The target was a bacterial pyrimidine/purine nucleoside phosphorylase: MLKVNEYFDGNVKSIGFEQKGDKATVGVMEAGHYQFNTAAPERMTVVKGALTIQLADEDEWHTYEQGQSFDVAGHSSFKLEVKTPTAYLCEFLD

The starting binder was a nanobody (VHH): QLQLVETGGGLVKPGGSLRLSCVVSGFTVDKYFMAWVRQAPGKELEWVSSILGSIDLIYYEDSVKGRFTISTDNAKNTLYLQMSSLKPEDTAVYYCARSGSHQGVGTSSYDHWGQGTQVTVSS

Backbone model:
Amino acid sequence: MLKVNEYFDGNVKSIGFEQKGDKATVGVMEAGHYQFNTAAPERMTVVKGALTIQLADEDEWHTYEQGQSFDVAGHSSFKLEVKTPTAYLCEFLD
Amino acid sequence: QLQLVETGGGLVKPGGSLRLSCVVSGFTVDKYFMAWVRQAPGKELEWVSSILGSIDLIYYEDSVKGRFTISTDNAKNTLYLQMSSLKPEDTAVYYCARSGSHQGVGTSSYDHWGQGTQVTVSS
């Protein structure tokens, strides 16, 4: 049975799934500002909308639009500016 | 009202085992990243392990990997930490915590904490 995961008091929600041991979530973020923390490295793909992000070791912000992806190191963090509700895919890299 | 209540701590000899439980009310345990965080006497908080129970996405701090197993039981709304091969360095108060964030690592991303349960590993 698919289950909805909740983050940031329900402003971000996702559904997790697994294919051949590869774990991922598909989710939606409301407009807002967030900070995500990582244990394992991740690949984030924008499905619909845009994500503007700042990686932990960088001063610059980068905007990723529909169809684009970015990787985040493990044991790190990144900040997000989300201007409109945005759908995403998160793949957990081991 | 949200509550996290830890039990299962105690005194064990080196090499021993304990199972910690965290009974959760007010939310569903496998919908959030949940964590175990510990504090040894006079030390800062140390993240131990995290789980997103909906997909069994599990992380361990390197020093406990292979010795500790985190899990959830959604029917009992309970988070577990099975600890084995315990060492004196594992002596600490162990806290159950709920992450408000995407992944619940570190010691600063948690919005709800339990009261803690003492684990003492001594000869």

Residues were numbered sequentially along each chain, not by an antibody scheme. The site spanned several target strands and adjoining loops. The binder's CDR1 lay against target K3 and E6, while CDR2 reached from K3 and N5 to G16, K23, A39, A40 and F92. CDR3 met target F8, the stretch from F36 to E42, C90 and F92.

All structures were predicted and each effect was judged by a computed score, with nothing measured in the laboratory. Every variant was made from the best design up to that point, called the template.

## Variant 1: Q103H

In CDR3, Q103 rested on target T38 and F92 and hydrogen-bonded to E42 and the A39 backbone. Its replacement by histidine was neutral by the score. H103 kept the E42 bond and F92 contact and bonded to the backbone of N37 instead of A39, apparently an even exchange in this template, which was retained.

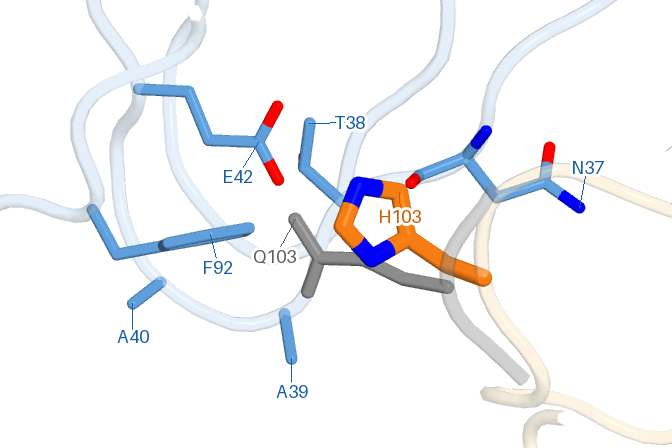
Q103H near target N37, A39, E42 and F92, with the old side chain gray, the new one orange and target residues blue. In every panel, a dashed line is a polar contact in that particular model; the text goes by what most predictions agree on, which may be fewer bonds.

## Variant 2: L52Y

Tyrosine replaced CDR2 residue L52, which lay against target N5. The variant was computed to be unfavorable. It could not be placed reliably on the target, so its contacts were unknown, although the larger ring may have lacked room.

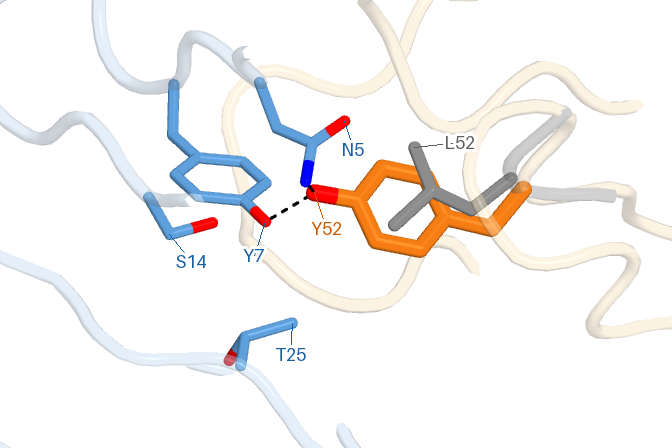
L52Y with target N5, Y7, S14 and T25.

## Variant 3: H102F

H102 of CDR3, nestled among target F36, C90 and F92, was changed to phenylalanine. The score barely moved. F102 kept those partners and added Y7, E42 and Y88, while binder F33 also reached Y7. This largely aromatic pocket seemed to accept either ring, and histidine stayed.

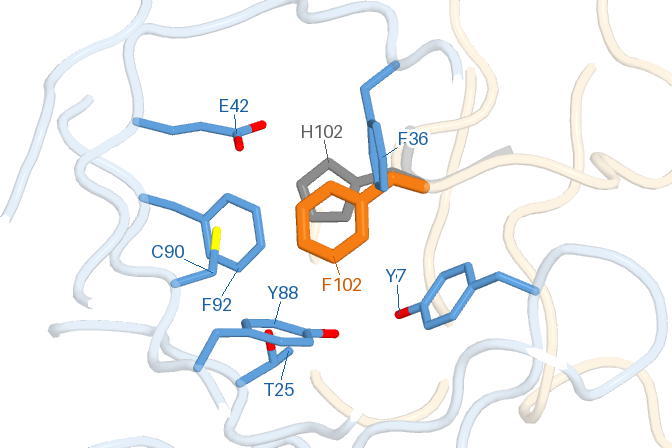
H102F among target Y7, F36, Y88, C90 and F92.

## Variant 4: I55V

I55 in CDR2 touched target G16 and hydrogen-bonded through its backbone to K23. Shortening it to valine gave a design inferior by the score, with no dependable binding geometry. Because glycine has no side chain, the extra carbon of isoleucine may have been needed to reach the target at G16.

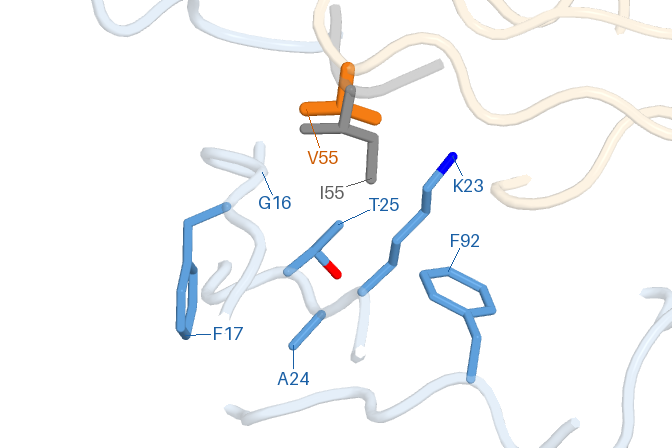
I55V beside target G16, F17, K23 and T25.

## Variant 5: D30Y

This replacement removed the charge of CDR1 residue D30, which leaned on target K3 and formed a salt bridge with it. The computed effect was negligible, and aspartate was kept. Y30 still touched K3, so contact between the ring and the lysine chain perhaps offset the lost bridge.

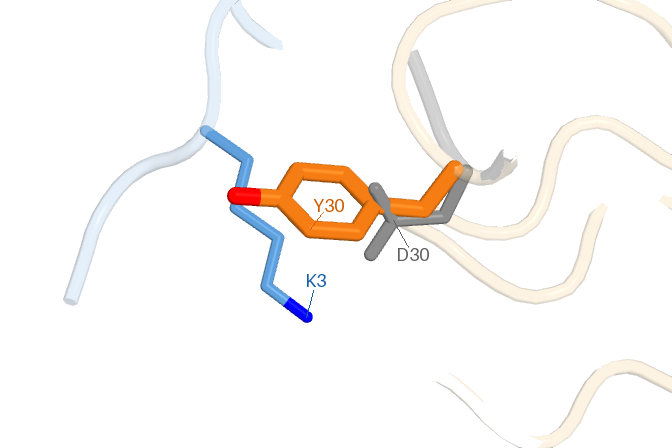
D30Y next to target K3.

## Variant 6: Y59R

Y59 of CDR2, which covered target A39 and A40, became arginine. The variant scored level with the template and was not adopted. R59 covered both alanines and formed a salt bridge with target D94, and binder F33 met target Y7. The contacts did not explain why these additions brought no gain.

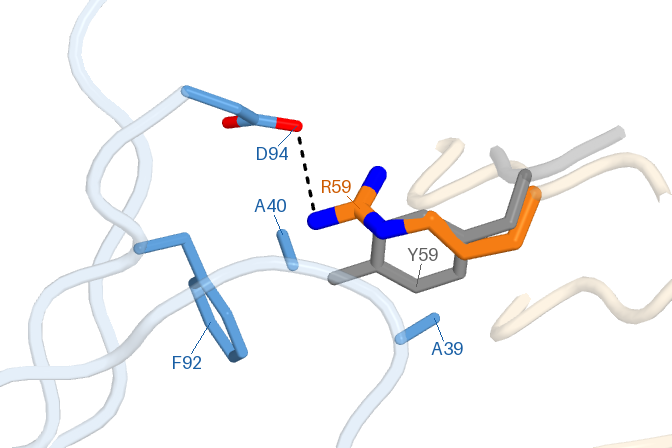
Y59R with target A39, A40, F92 and D94.

## Variant 7: G100L

Leucine was introduced at CDR3 residue G100, whose backbone hydrogen-bonded to that of target F8. The replacement was computed to be favorable and entered the template. The bond persisted, binder F33 gained contact with target Y7, and binder Q103 bonded to the target's A40 backbone. Leucine allows fewer backbone conformations than glycine and may have steadied the loop.

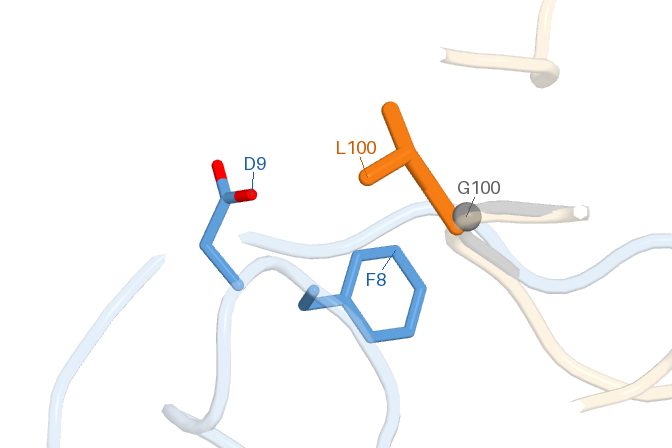
G100L beside target F8 and D9.

## Variant 8: V105D

In the new template, CDR3 residue V105 touched target A39 and bonded through its backbone to N37. Aspartate here was far inferior by the score. D105 kept the A39 contact and hydrogen-bonded to target H75, but other contacts shifted: despite some gains, binder F33 lost target Y7 and binder S101 lost F8. A partly buried charge probably suited this surface poorly.

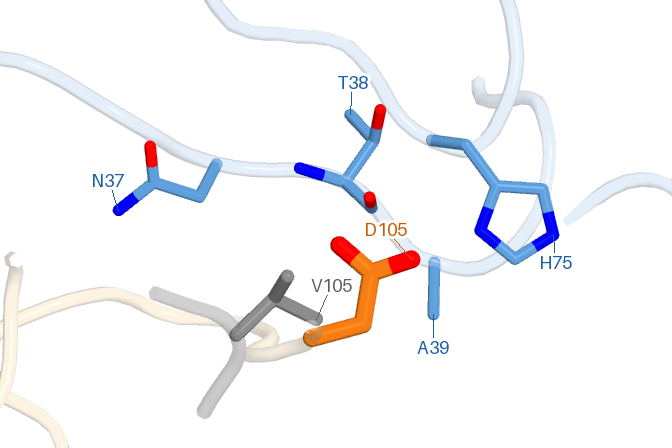
V105D with target N37, T38, A39 and H75.

## Variant 9: S54I

S54 of CDR2, which touched target K3 and hydrogen-bonded to N5, was exchanged for isoleucine. The result was computed to be strongly unfavorable, and no reliable complex emerged. Isoleucine removed the hydroxyl and added branched bulk, either of which could have disrupted this polar contact.

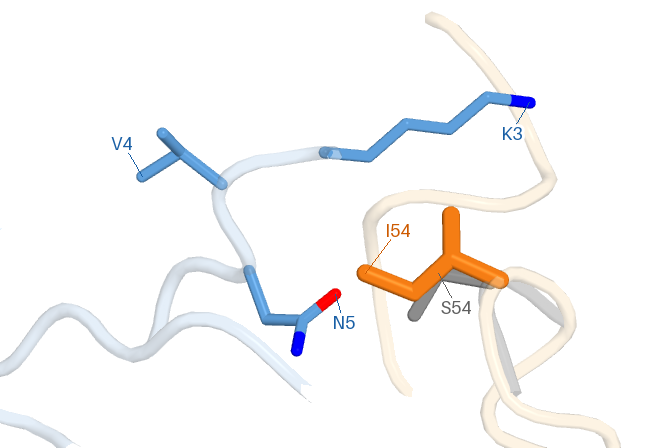
S54I laid onto the template's pose, with target K3, V4 and N5.

## Variant 10: G106S

G106 in CDR3 had no persistent contact with the target. With serine in its place, the design was superior by the score and became the template. S106 settled against target N37, binder S101 bonded to the target's Q35 backbone, and binder H102 touched C90. The small side chain plausibly both supplied a contact and helped to order the loop.

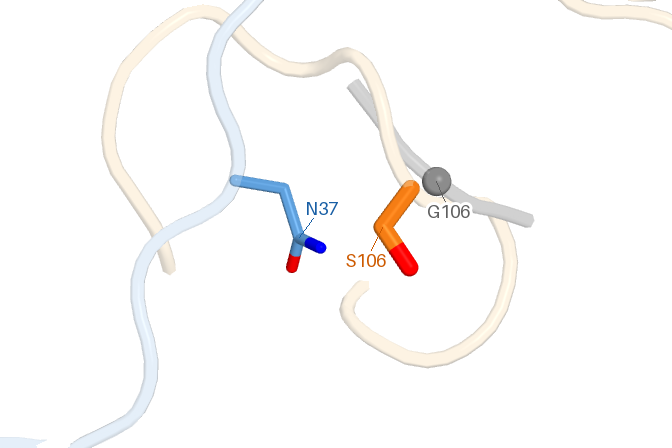
G106S next to target N37.

## Variant 11: S109T

Threonine replaced CDR3 residue S109, which only grazed target N37. No real difference was computed, and serine remained. T109 was equally peripheral, so its added methyl group presumably had little to engage.

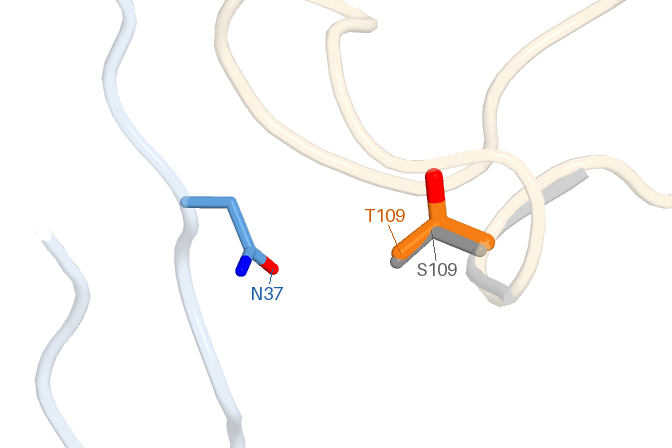
S109T near target N37.

## Variant 12: K31T

K31 of CDR1 held target E6 through both a salt bridge and a hydrogen bond between backbones. Its replacement by threonine was computed to be favorable and was carried forward. T31 gave up the bridge, preserved the backbone bond and fitted against target K3 and V4. This close fit apparently outweighed the charge pair, perhaps helped by threonine's preference for extended backbones.

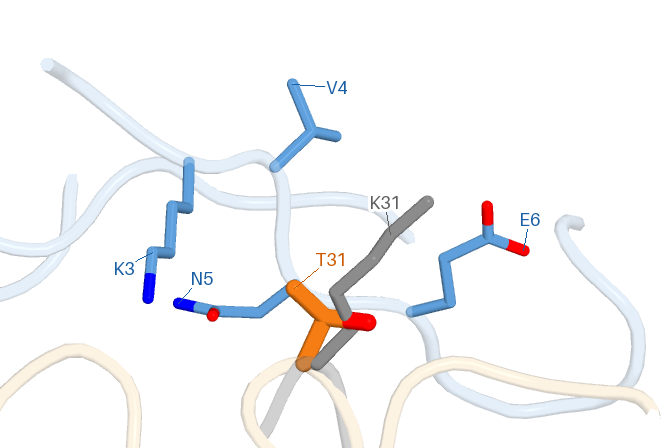
K31T along target K3, V4, N5 and E6.

## Variant 13: Q103H

Histidine was tried again at binder Q103, which now touched target T38 and bonded to E42 and the backbones of both A39 and A40. The variant was far inferior by the score. H103 retained the E42 bond and contacted N37, T38 and F92, but made neither backbone bond. Binder framework residue W47 also lost target A39, and binder S101 lost F8. A replacement that had been neutral was thus costly, possibly because the altered loop depended more on glutamine's geometry.

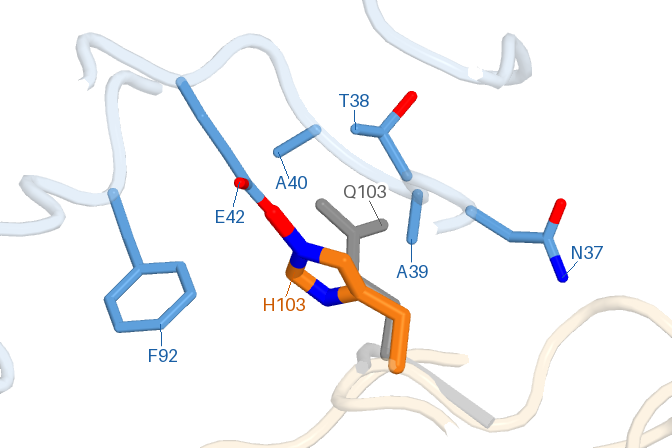
Q103H with target N37, T38, A39, A40, E42 and F92.

## Variant 14: T31Y

Binder T31, seated against target K3 and V4, was changed to tyrosine. This was computed to be unfavorable. Y31 maintained the backbone bond to E6 and the K3 contact but lost V4. Of the three residues tried here, only threonine touched V4, suggesting that a compact side chain fitted best.

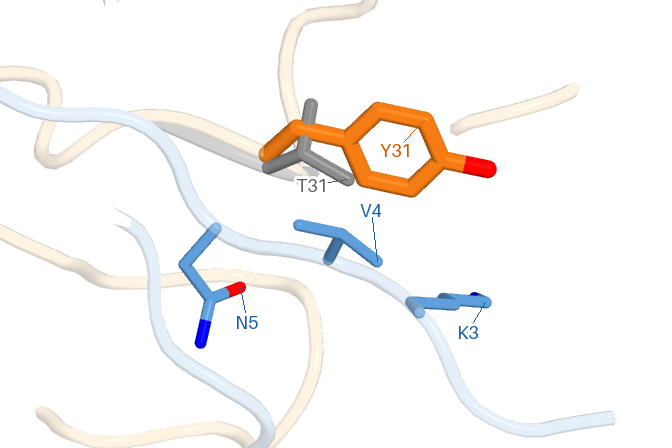
T31Y beside target K3, V4 and N5.

## Variant 15: L52Y

Binder L52 still lay against target N5 when tyrosine was placed there in the current template. By the score, the variant was markedly inferior. Again the prediction gave no trustworthy arrangement, and the loss in two backgrounds was consistent with limited space at this position.

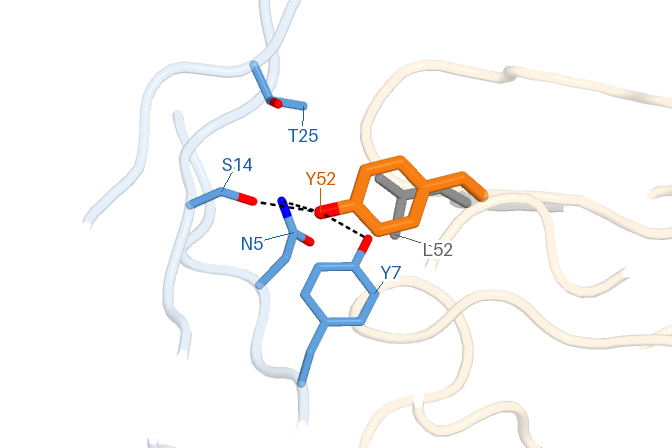
L52Y near target N5, Y7, S14 and T25.

## Variant 16: Q103S

Serine replaced binder Q103, the hydrogen-bond partner of target A39, A40 and E42. The computed effect was unfavorable. S103 touched T38 and bonded to the N37 backbone, but all three original bonds disappeared. Binder W47 and V105 also lost target A39, and binder Y59 lost A40. Serine, although polar, was probably too short to span these partners.

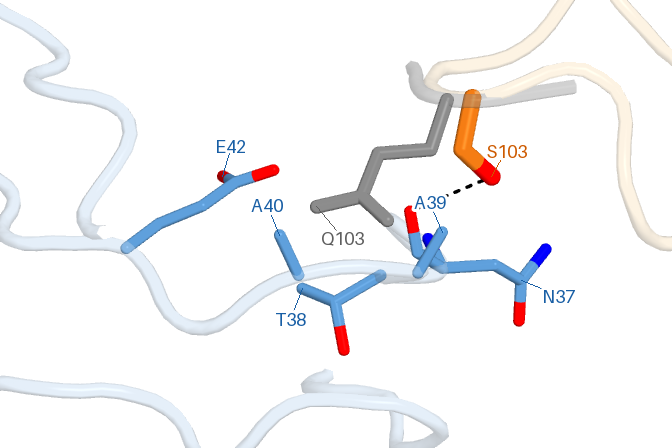
Q103S with target N37, T38, A39, A40 and E42.

## Variant 17: Q103V

The same glutamine, with its three hydrogen bonds and its contact with target T38, was next changed to valine. This design was inferior by the score. V103 merely brushed N37, T38 and A39, while binder W47 and V105 lost target A39 and binder S106 lost N37. A short nonpolar side chain could not supply the bonds, which likely loosened its neighbors too.

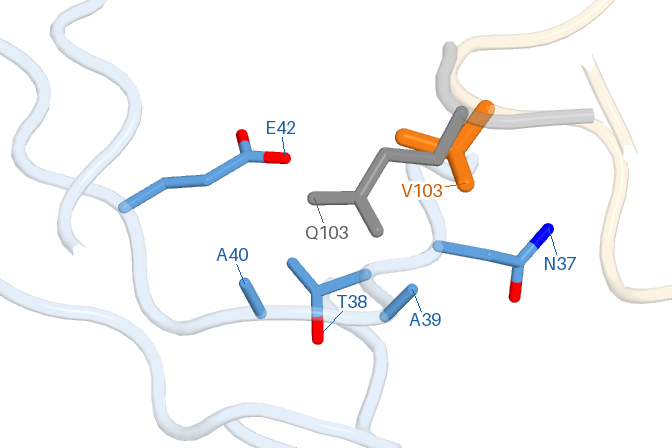
Q103V among target N37, T38, A39, A40 and E42.

## Variant 18: L100Y

Binder L100 by now rested on target F8 as well as bonding to its backbone. Tyrosine here was computed to be about equivalent, and leucine was kept. Y100 preserved both interactions, although binder Y32 lost its hydrogen bond to target E6. Having a side chain in place of glycine seemed to matter more than its exact shape.

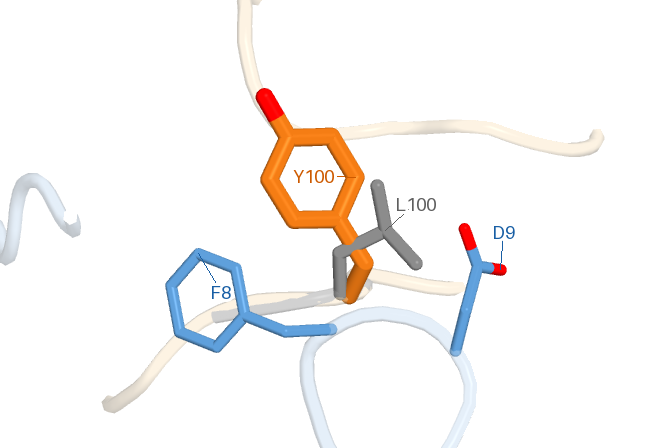
L100Y beside target F8 and D9.

## Variant 19: Y32W

Y32 of CDR1, which touched and hydrogen-bonded to target E6, was enlarged to tryptophan. The score was essentially unchanged, so the template stood. W32 lost the bond but contacted both E6 and Y7, and the broader ring may have compensated.

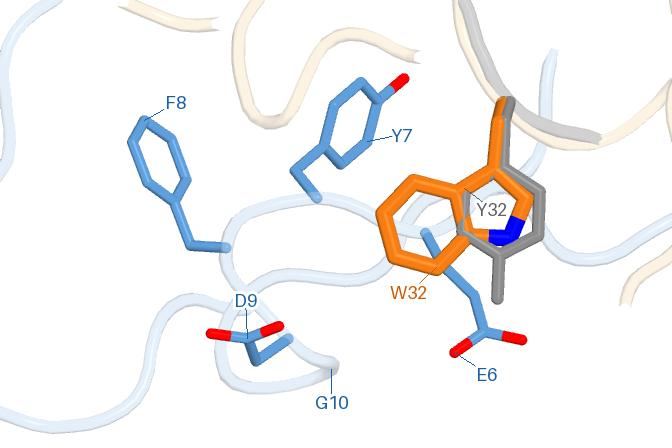
Y32W with target E6, Y7, F8 and D9.

## The resulting design and the target's preferences

The best design carried K31T/G100L/G106S: QLQLVETGGGLVKPGGSLRLSCVVSGFTVDTYFMAWVRQAPGKELEWVSSILGSIDLIYYEDSVKGRFTISTDNAKNTLYLQMSSLKPEDTAVYYCARSLSHQGVSTSSYDHWGQGTQVTVSS

It was far superior to the start by the score, and its interface was predicted with confidence.

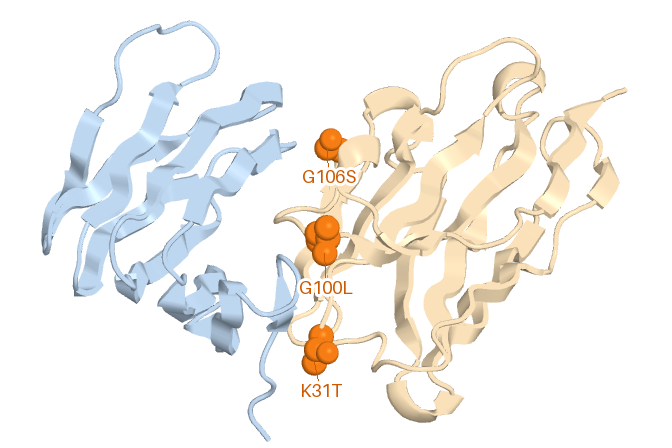
The final complex, with the target pale blue, the binder pale orange and the K31T/G100L/G106S side chains as orange spheres.

The predictions favored a binder that paired its backbone with target E6 and F8 through positions 31 and 100, with compact threonine at the former and leucine or tyrosine at the latter. Further along CDR3, they favored histidine or phenylalanine at 102 against target F36 and F92, and glutamine at 103 to link E42 with the A39 and A40 backbones. Valine at 105 and serine at 106 suited the target surface around N37. In CDR2, the preferred residues were leucine at 52 and serine at 54 beside target N5, and isoleucine at 55 over G16.

The predictions disfavored tyrosine at binder positions 31 and 52, nonpolar bulk at 54, a shorter side chain at 55 and a negative charge at 105. Once Q103 held all three hydrogen bonds, every replacement tried there was also computed to be unfavorable. Binder positions 30, 32, 59 and 109 tolerated the single alternatives tested, and extra contacts or salt bridges did not by themselves improve predicted binding.